# Antibody substitutions against an Escherichia helix-turn-helix domain-containing protein

Target sequence: MSDNNIIGIGEVARMFGVHRQTITKWLDSIPGFPQPFTPQVKGLHQKWYKHEITEYMERNKTRKSGRTTTDNI

Starting antibody Fv, numbered sequentially along its heavy (H:) and light (L:) chains: VH: EVKLLESGGGLVKPGGSLKLSCTASGITISGYWMSWVRQIPEKRLEWVASISTSGKTHYPDSVAGRFTISRDNVRNILYLQMSSLRSEDTALYYCARQGYEDYWGQGTLVTVSS VL: DIVMTQAAFSNPVTLGTSASISCRSTKSIGEDNFEYQDYWYLQKPGQSPQLLIYQNSNRASGVPNRFSSSGSGTDFTLRISRVEAEDVGVYYCAQYDLAYQTFGGGTKLEIK

Modelled complex:
Amino acid sequence: MSDNNIIGIGEVARMFGVHRQTITKWLDSIPGFPQPFTPQVKGLHQKWYKHEITEYMERNKTRKSGRTTTDNI
Amino acid sequence: EVKLLESGGGLVKPGGSLKLSCTASGITISGYWMSWVRQIPEKRLEWVASISTSGKTHYPDSVAGRFTISRDNVRNILYLQMSSLRSEDTALYYCARQGYEDYWGQGTLVTVSS
Amino acid sequence: DIVMTQAAFSNPVTLGTSASISCRSTKSIGEDNFEYQDYWYLQKPGQSPQLLIYQNSNRASGVPNRFSSSGSGTDFTLRISRVEAEDVGVYYCAQYDLAYQTFGGGTKLEIK
Repeated sequence: MSDNNIIGIGEVARMFGVHRQTITKWLDSIPGFPQPFTPQVKGLHQKWYKHEITEYMERNKTRKSGRTTTDNI
Repeated sequence: EVKLLESGGGLVKPGGSLKLSCTASGITISGYWMSWVRQIPEKRLEWVASISTSGKTHYPDSVAGRFTISRDNVRNILYLQMSSLRSEDTALYYCARQGYEDYWGQGTLVTVSS
Repeated sequence: DIVMTQAAFSNPVTLGTSASISCRSTKSIGEDNFEYQDYWYLQKPGQSPQLLIYQNSNRASGVPNRFSSSGSGTDFTLRISRVEAEDVGVYYCAQYDLAYQTFGGGTKLEIK
């Protein structure tokens, strides 16, 4: 399996265009935000399956990046 | 089969305390977003507490300082400790595991009355 | 504080036709805002709430594609095409601002 499928917090932050600290906040503040598959142990780097991040981002693009509602036509 | 079962509701006087339990079976609660949501007799839903995957807790102002969410990962039980109860806390209290899929219990009734 | 407004009742609907349920909030959804998201729930008679729509427009697992959500800013709408008898219940809109959840008052859908 390619390492392209597994990313760390730095790449997650870059994909969202935010600082690492924002990703850390979101992990504890957004229900359903993608969780790292790695154990939450001090000193262990957090890793995600990249597709879980891209899928989350796609789910949020449908409304927020799109057109106004029919109310505005 | 996933099941969340709330218990510990009952009649309590204003100013009193009550501890609710939510027993999970078929899933674990460790590492998942868990919430308590109450339904007021007039059918309003109101969020009252959450605990994040890592254990950080969240409350609205209406219950902050009076309610405490916690969990026992070994026994797979979510708790809501309620203190300084008021008549407006009277409601059916649901336990929920929230995420891309939600699981809700059937609720436990708390009645705050003199 | 966010206030979510829904009408308490929809018009009774004929089976197989479409229904729409509207919700208005006091806080607007900004573009590309991952911290502020719309949800829809159904509470069927005698049951707990169940998730229909999460994170703005995504159907929860097992929810038929005849359910959809649209909207922007302060207004959003749940649309149900080809209403079935099993769709009877109270529909709640909700907004999550990070961890903070706010629910509308619910709209009851009835079948003629």

All structures and outcomes here are a model's predictions, plausible but never checked by measurement.

## The light-chain loops and the heavy-chain contacts at target D28

What happens with G to Y at position L:30, D to P at L:32, Y to F at L:36 and L to F at L:98? L:G30 and L:Y36 make no lasting contact, L:D32 grazes target K64, and L:L98 rests against target S29 and I30.

Prediction: The mutant is a far poorer predicted binder than the starting design, which remains the baseline. It cannot be placed reliably, so contacts offer no explanation.

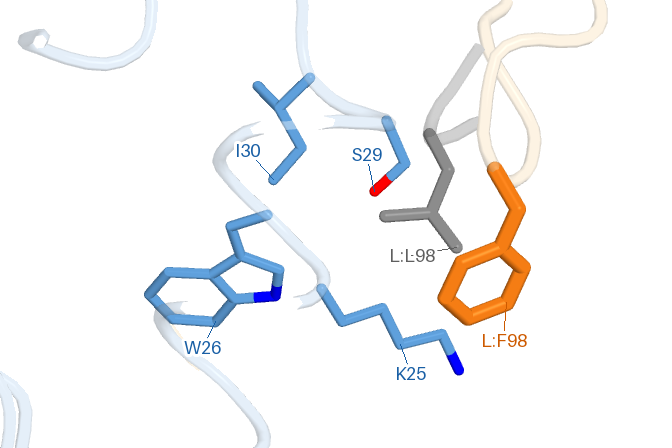
L to F at L:98 near target K25, W26, S29 and I30, with the old side chain gray, the new one orange and target residues blue. In every panel, a dashed line is a polar contact in that particular model; the discussion ignores those that don't recur across predictions.

How about S to Y at position H:52 with I to D at L:29? H:S52 hydrogen-bonds to target D28, while L:I29 brushes target R63.

Prediction: Predicted affinity is much lower, and the baseline stands. No dependable pose emerges, though tyrosine may be too bulky beside D28.

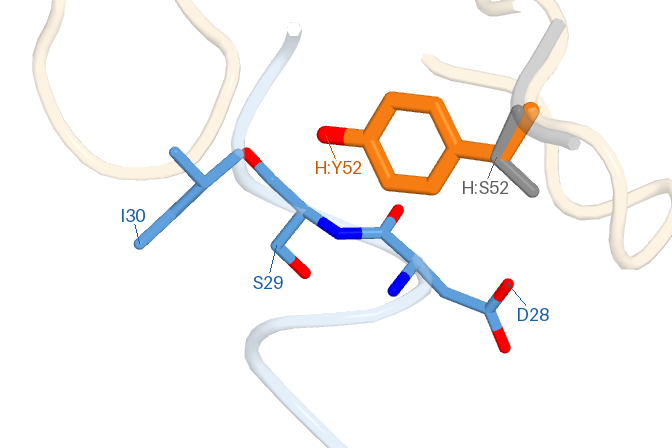
S to Y at H:52, overlaid on the baseline pose, near target D28, S29 and I30.

Suppose we try S to G at position H:52 and S to V at H:54? Both serines hydrogen-bond to target D28.

Prediction: The pair is predicted to be severely damaging and is dropped. The binding mode is uncertain, but removing both hydroxyls could leave the acidic side chain short of partners.

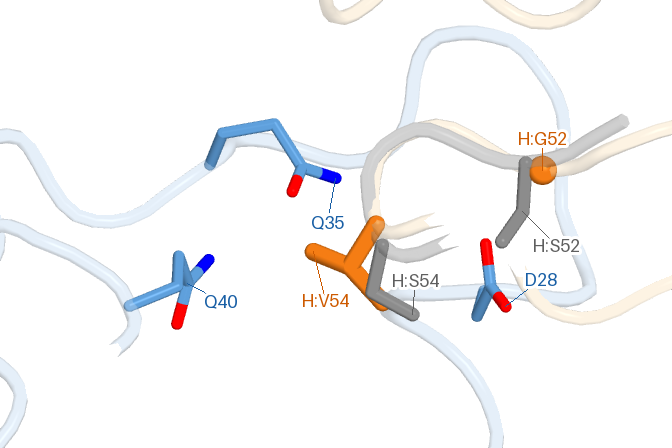
S to G at H:52 and S to V at H:54, near target D28, Q35 and Q40.

## Contacts at target S29 and the Y56–N60 helix

What follows from Q to V at position L:37 and N to Y at L:58? L:Q37 hydrogen-bonds to target Y56 and N60, and L:N58 lies against target R59.

Prediction: The baseline stays, as predicted affinity is far lower. Valine cannot make glutamine's side-chain hydrogen bonds, but without a trustworthy structure the cause is open.

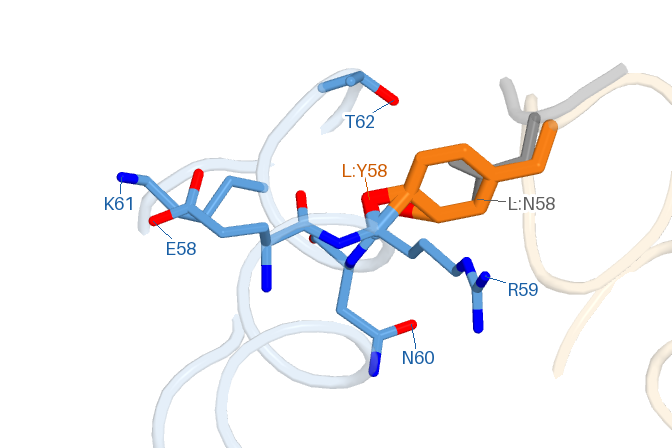
N to Y at L:58 beside target residues E58 to T62.

What of N to D at position L:33 with A to Y at L:99? L:N33 touches target K64, and L:A99 sits against target S29, their backbones hydrogen-bonded.

Prediction: This is a much poorer predicted binder and is set aside. Its placement is unresolved, leaving either substitution a possible cause.

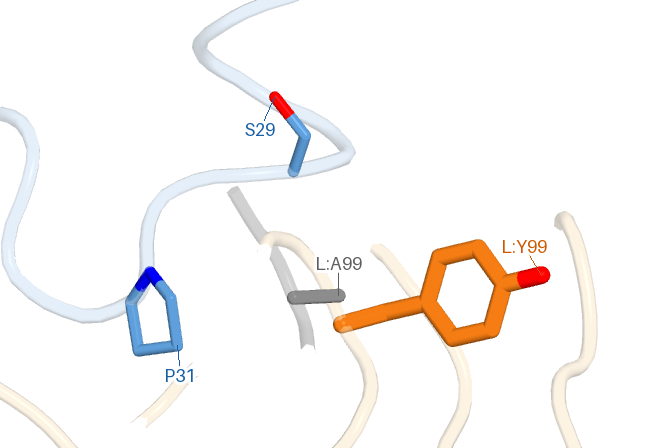
A to Y at L:99 near target S29 and P31.

Can we combine G to L at position H:99, S to R at L:57, N to L at L:58 and L to S at L:98? H:G99 has no stable contact, L:S57 skims target T62, L:N58 meets target R59, and L:L98 covers target S29 and I30.

Prediction: The combination is predicted to be highly damaging, so the baseline holds. No clear complex forms in the model, although serine would offer I30 less nonpolar surface.

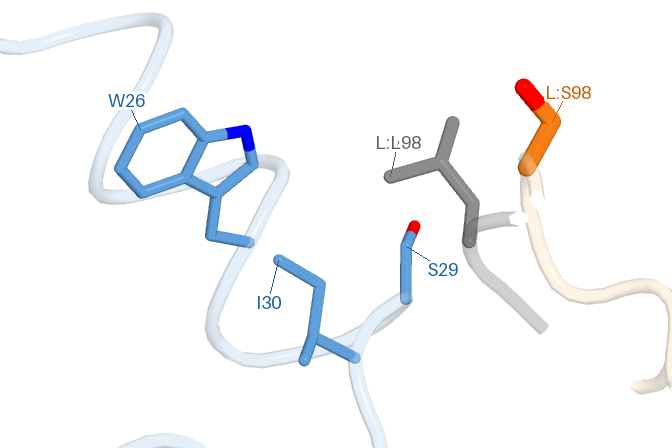
L to S at L:98, overlaid on the baseline pose, near target W26, S29 and I30.

What if A to Y at position L:99 comes with H to R at H:58? The alanine adjoins target S29, and the histidine hydrogen-bonds to the backbone of target D28.

Prediction: Predicted affinity is far lower, and neither is kept. The pose is unreliable; crowding by tyrosine is conceivable, but this substitution is never tested alone.

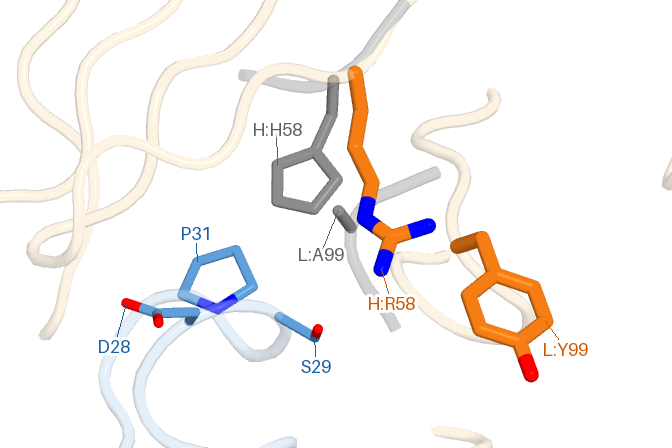
A to Y at L:99 and H to R at H:58, overlaid on the baseline pose, near target D28, S29 and P31.

How does Y to F at position H:100 fare with A to R at L:99? H:Y100 touches and hydrogen-bonds to target R59 and the backbone of target G32, while L:A99 holds target S29.

Prediction: The mutant is a far poorer predicted binder and is discarded. With no credible pose, the missing hydroxyl and the long, charged arginine cannot be judged separately.

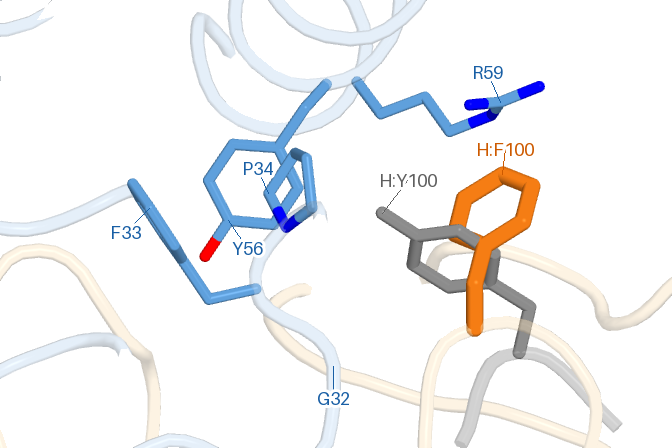
Y to F at H:100 near target G32, F33, P34, Y56 and R59.

## The target's aromatic patch and the loop from I30 to Q40

What about F to H at position L:34 and A to S at L:99? L:F34 nestles among target F16, W26, Y56 and N60, and L:A99 contacts target S29.

Prediction: Much lower predicted affinity leaves the baseline in place. The model settles on no arrangement, but polar histidine plausibly suits this aromatic patch less than phenylalanine does.

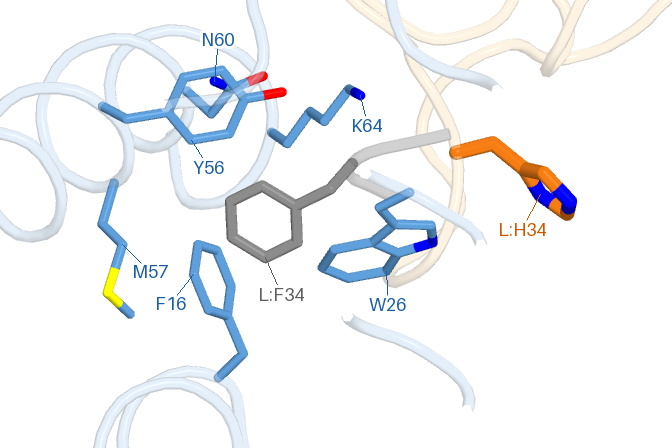
F to H at L:34, overlaid on the baseline pose, near target F16, W26, Y56 and N60.

Where do W to F at position H:33, I to E at L:29, D to Y at L:32 and N to H at L:33 lead? H:W33 spans target D28 to P31, L:I29 grazes target R63, and at target K64, L:D32 makes slight contact and L:N33 firmer contact.

Prediction: This mutant is a better predicted binder and becomes the baseline. The pose shifts, and L:Y32 now lies against target V18 and W26. H:F33 keeps target S29 and P31, L:H33 brushes target N60 and T62, and L:E29 makes no lasting contact. L:Q55 gains a hydrogen bond to N60, while H:Y100 loses both of its own, so those appear dispensable in this pose. Covering more nonpolar surface may help, though the four substitutions share the credit.

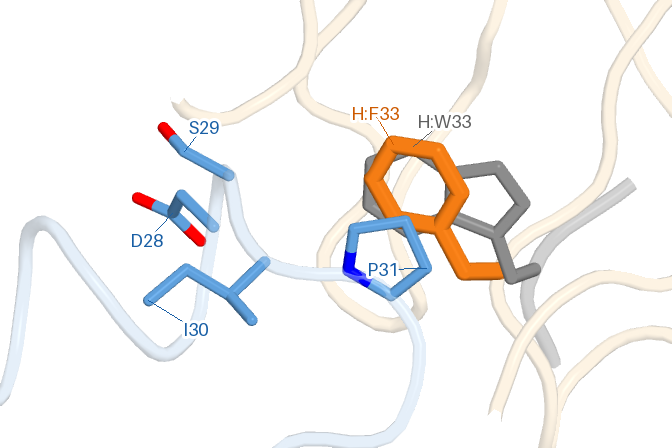
W to F at H:33 near target D28, S29, I30 and P31.

What comes of T to Y at position H:53 and E to K at L:31? In this baseline H:T53 hydrogen-bonds to target Q35 and Q40, and L:E31 has no stable partner.

Prediction: Predicted affinity is higher, and both are carried forward. With another shift in pose, H:Y53 contacts target L27, Q35, P36 and Q40, with a backbone hydrogen bond to Q40. H:G31 and H:S54 gain backbone hydrogen bonds to target Q35 and D28 respectively. The broad ring probably fills this surface better than threonine, although L:K31, still without contacts, could contribute indirectly.

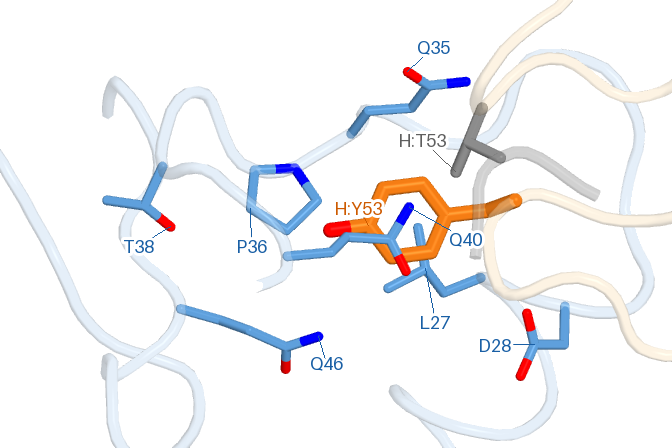
T to Y at H:53 near target L27, D28, Q35, P36 and Q40.

And G to S at position H:31 with Y to M at L:32? The glycine's backbone hydrogen-bonds to target Q35, and the tyrosine covers target V18 and W26.

Prediction: The pair is predicted to be damaging and is not retained. L:M32 reaches the same two residues, but H:S31 only skims Q35, and H:S54 loses its backbone bond to target D28. The heavy-chain loops may be displaced, or methionine may match W26 less well than a ring.

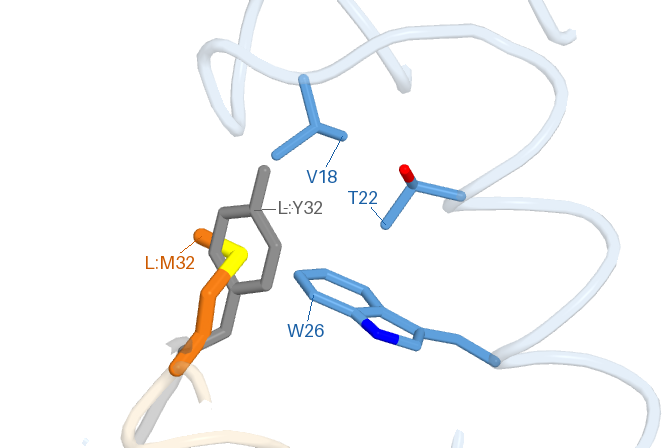
Y to M at L:32 near target V18, T22 and W26.

## Around target K25 to P31

What does S to G at position H:52 do alongside Y to F at L:96? H:S52 hydrogen-bonds to target D28, and L:Y96 leans on target P31.

Prediction: The substitutions are predicted to be advantageous together, giving a new baseline. L:F96 keeps P31. H:G52 hardly reaches D28, but H:Y53 now contacts it and adds a backbone hydrogen bond, perhaps because glycine lets the loop settle closer. The earlier loss with this glycine may therefore reflect the accompanying valine at H:54 or the different background.

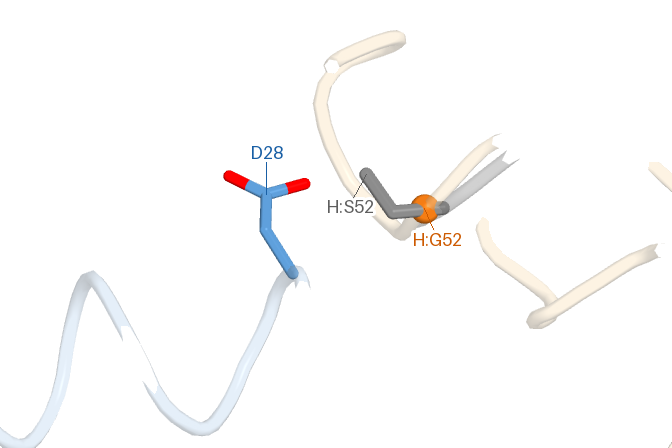
S to G at H:52 beside target D28.

What happens with E to K at position L:35 and A to T at L:99? L:E35 forms a salt bridge with target K25 and both touches and hydrogen-bonds to target W26. L:A99 pairs with the backbone of target S29.

Prediction: Predicted affinity is lower, so the baseline is unchanged. L:T99 preserves the S29 contacts, but L:K35 merely grazes target W26 and I30. L:Y32 loses target V18 and W26, and L:H33 its bond to the target N60 backbone. Putting a positive charge near K25 likely unsettles this loop.

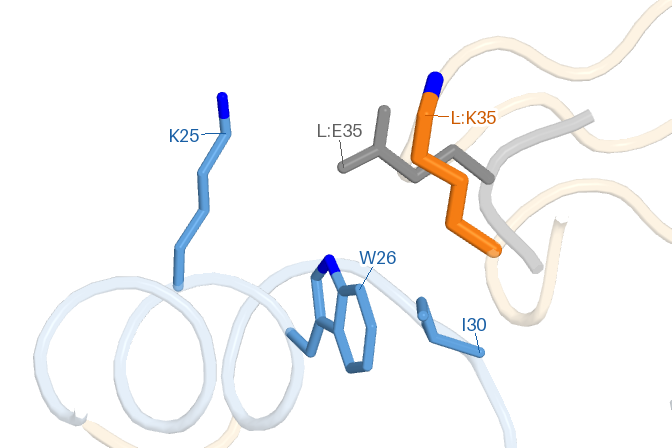
E to K at L:35 near target K25, W26 and I30.

How do F to M at position H:33, G to F at H:55, E to I at L:35 and L to F at L:98 fare? H:F33 touches target S29 and P31, H:G55 brushes target D28, L:E35 binds target K25 and W26, and L:L98 meets K25, S29 and target I30.

Prediction: The result is a far poorer predicted binder and is dropped. H:M33 spans D28 to P31, H:F55 only skims D28, and L:I35 and L:F98 both contact W26 and I30. Yet the salt bridge is gone, as are hydrogen bonds to W26, target Q35 and the target N60 backbone. Added nonpolar contact apparently cannot replace them.

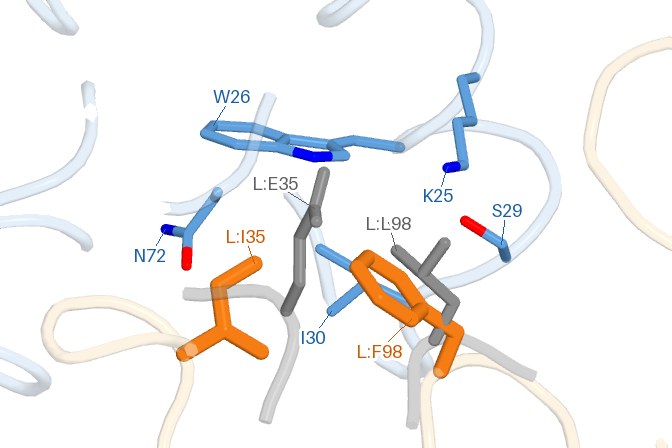
L to F at L:98 and E to I at L:35, near target K25, W26, S29 and I30.

What about H to Y at position H:58 with S to N at L:57? H:H58 hydrogen-bonds to the backbone of target D28 and touches target S29, while L:S57 has no regular contact.

Prediction: The pair is predicted to be tolerated, with about the same affinity, and the baseline stays. H:Y58 rests against D28 and S29 without the hydrogen bond, and L:N57 brushes target T62. The ring's contact may offset the lost bond.

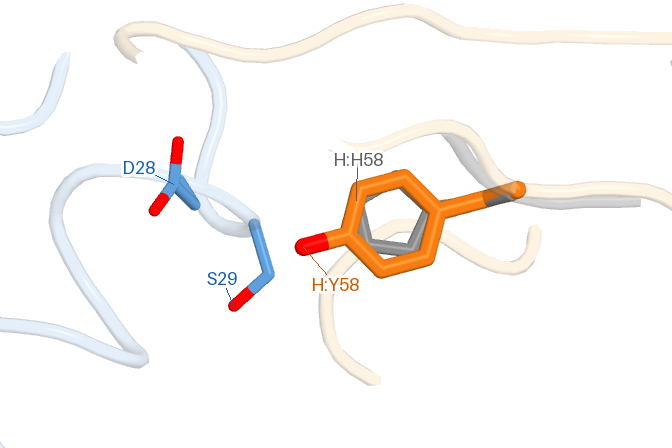
H to Y at H:58, near target D28 and S29.

What follows from S to I at position H:54 and H to S at H:58? H:S54 hydrogen-bonds to target D28 through both side chain and backbone, and H:H58 contacts D28 and target S29.

Prediction: The mutant has lower predicted affinity and is not kept. H:I54 touches D28 but retains only the backbone bond, H:S58 loses contact, and H:Y53 no longer lies against D28. Fewer partners for this aspartate probably explain the decline.

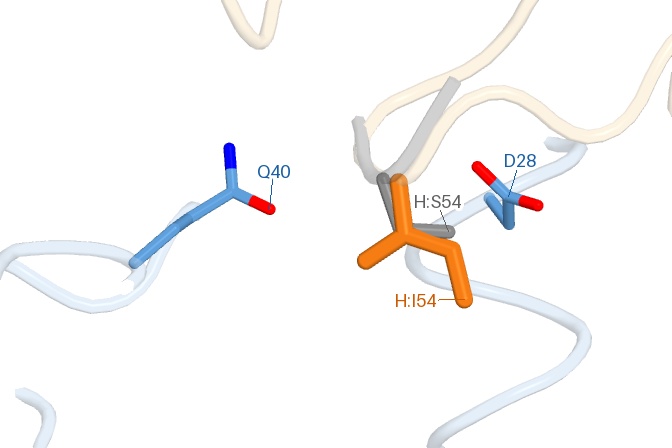
S to I at H:54 near target D28 and Q40.

## The whole interface

The best design is the baseline reached with S to G at H:52 and Y to F at L:96. It also carries H:F33, H:Y53, L:E29, L:K31, L:Y32 and L:H33, and it is a far better predicted binder than the start, with a confidently modelled interface.

Final sequence: VH: EVKLLESGGGLVKPGGSLKLSCTASGITISGYFMSWVRQIPEKRLEWVASIGYSGKTHYPDSVAGRFTISRDNVRNILYLQMSSLRSEDTALYYCARQGYEDYWGQGTLVTVSS VL: DIVMTQAAFSNPVTLGTSASISCRSTKSEGKYHFEYQDYWYLQKPGQSPQLLIYQNSNRASGVPNRFSSSGSGTDFTLRISRVEAEDVGVYYCAQFDLAYQTFGGGTKLEIK

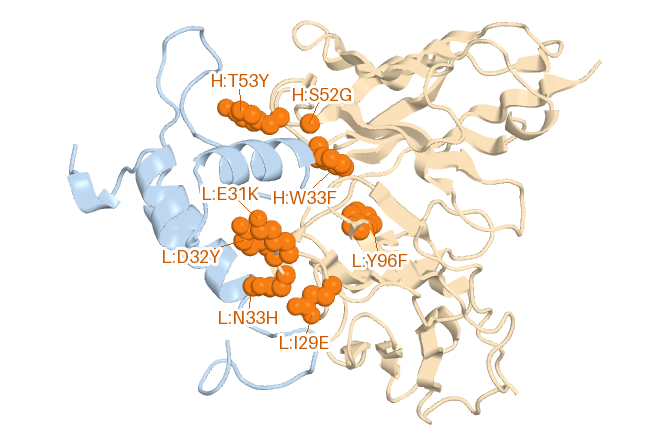
The final complex, with the target pale blue, the binder pale orange and side chains that differ from the start as orange spheres.

The predictions favor aromatic side chains over the target's nonpolar surfaces: L:F34 at F16, W26 and Y56; L:Y32 at V18, T22 and W26; H:F33 and L:F96 at P31; and H:Y53 between L27 and the Q35–Q40 loop.

They also favor specific polar partners: acidic L:E35 for target K25 and W26, the H:S54 hydroxyl for target D28, and L:H33 and L:Q55 for target N60. A ring at H:58, leucine at L:98 and alanine at L:99 suit the surface around target S29, while glycines at H:31 and H:52 accompany close backbone contacts.

Since every substitution comes with others, the cautions are inferences. The predictions argue against a positive or nonpolar residue at L:35, a polar ring at L:34, bulk at H:52 or L:99, and removing the hydroxyl that H:54 offers to target D28.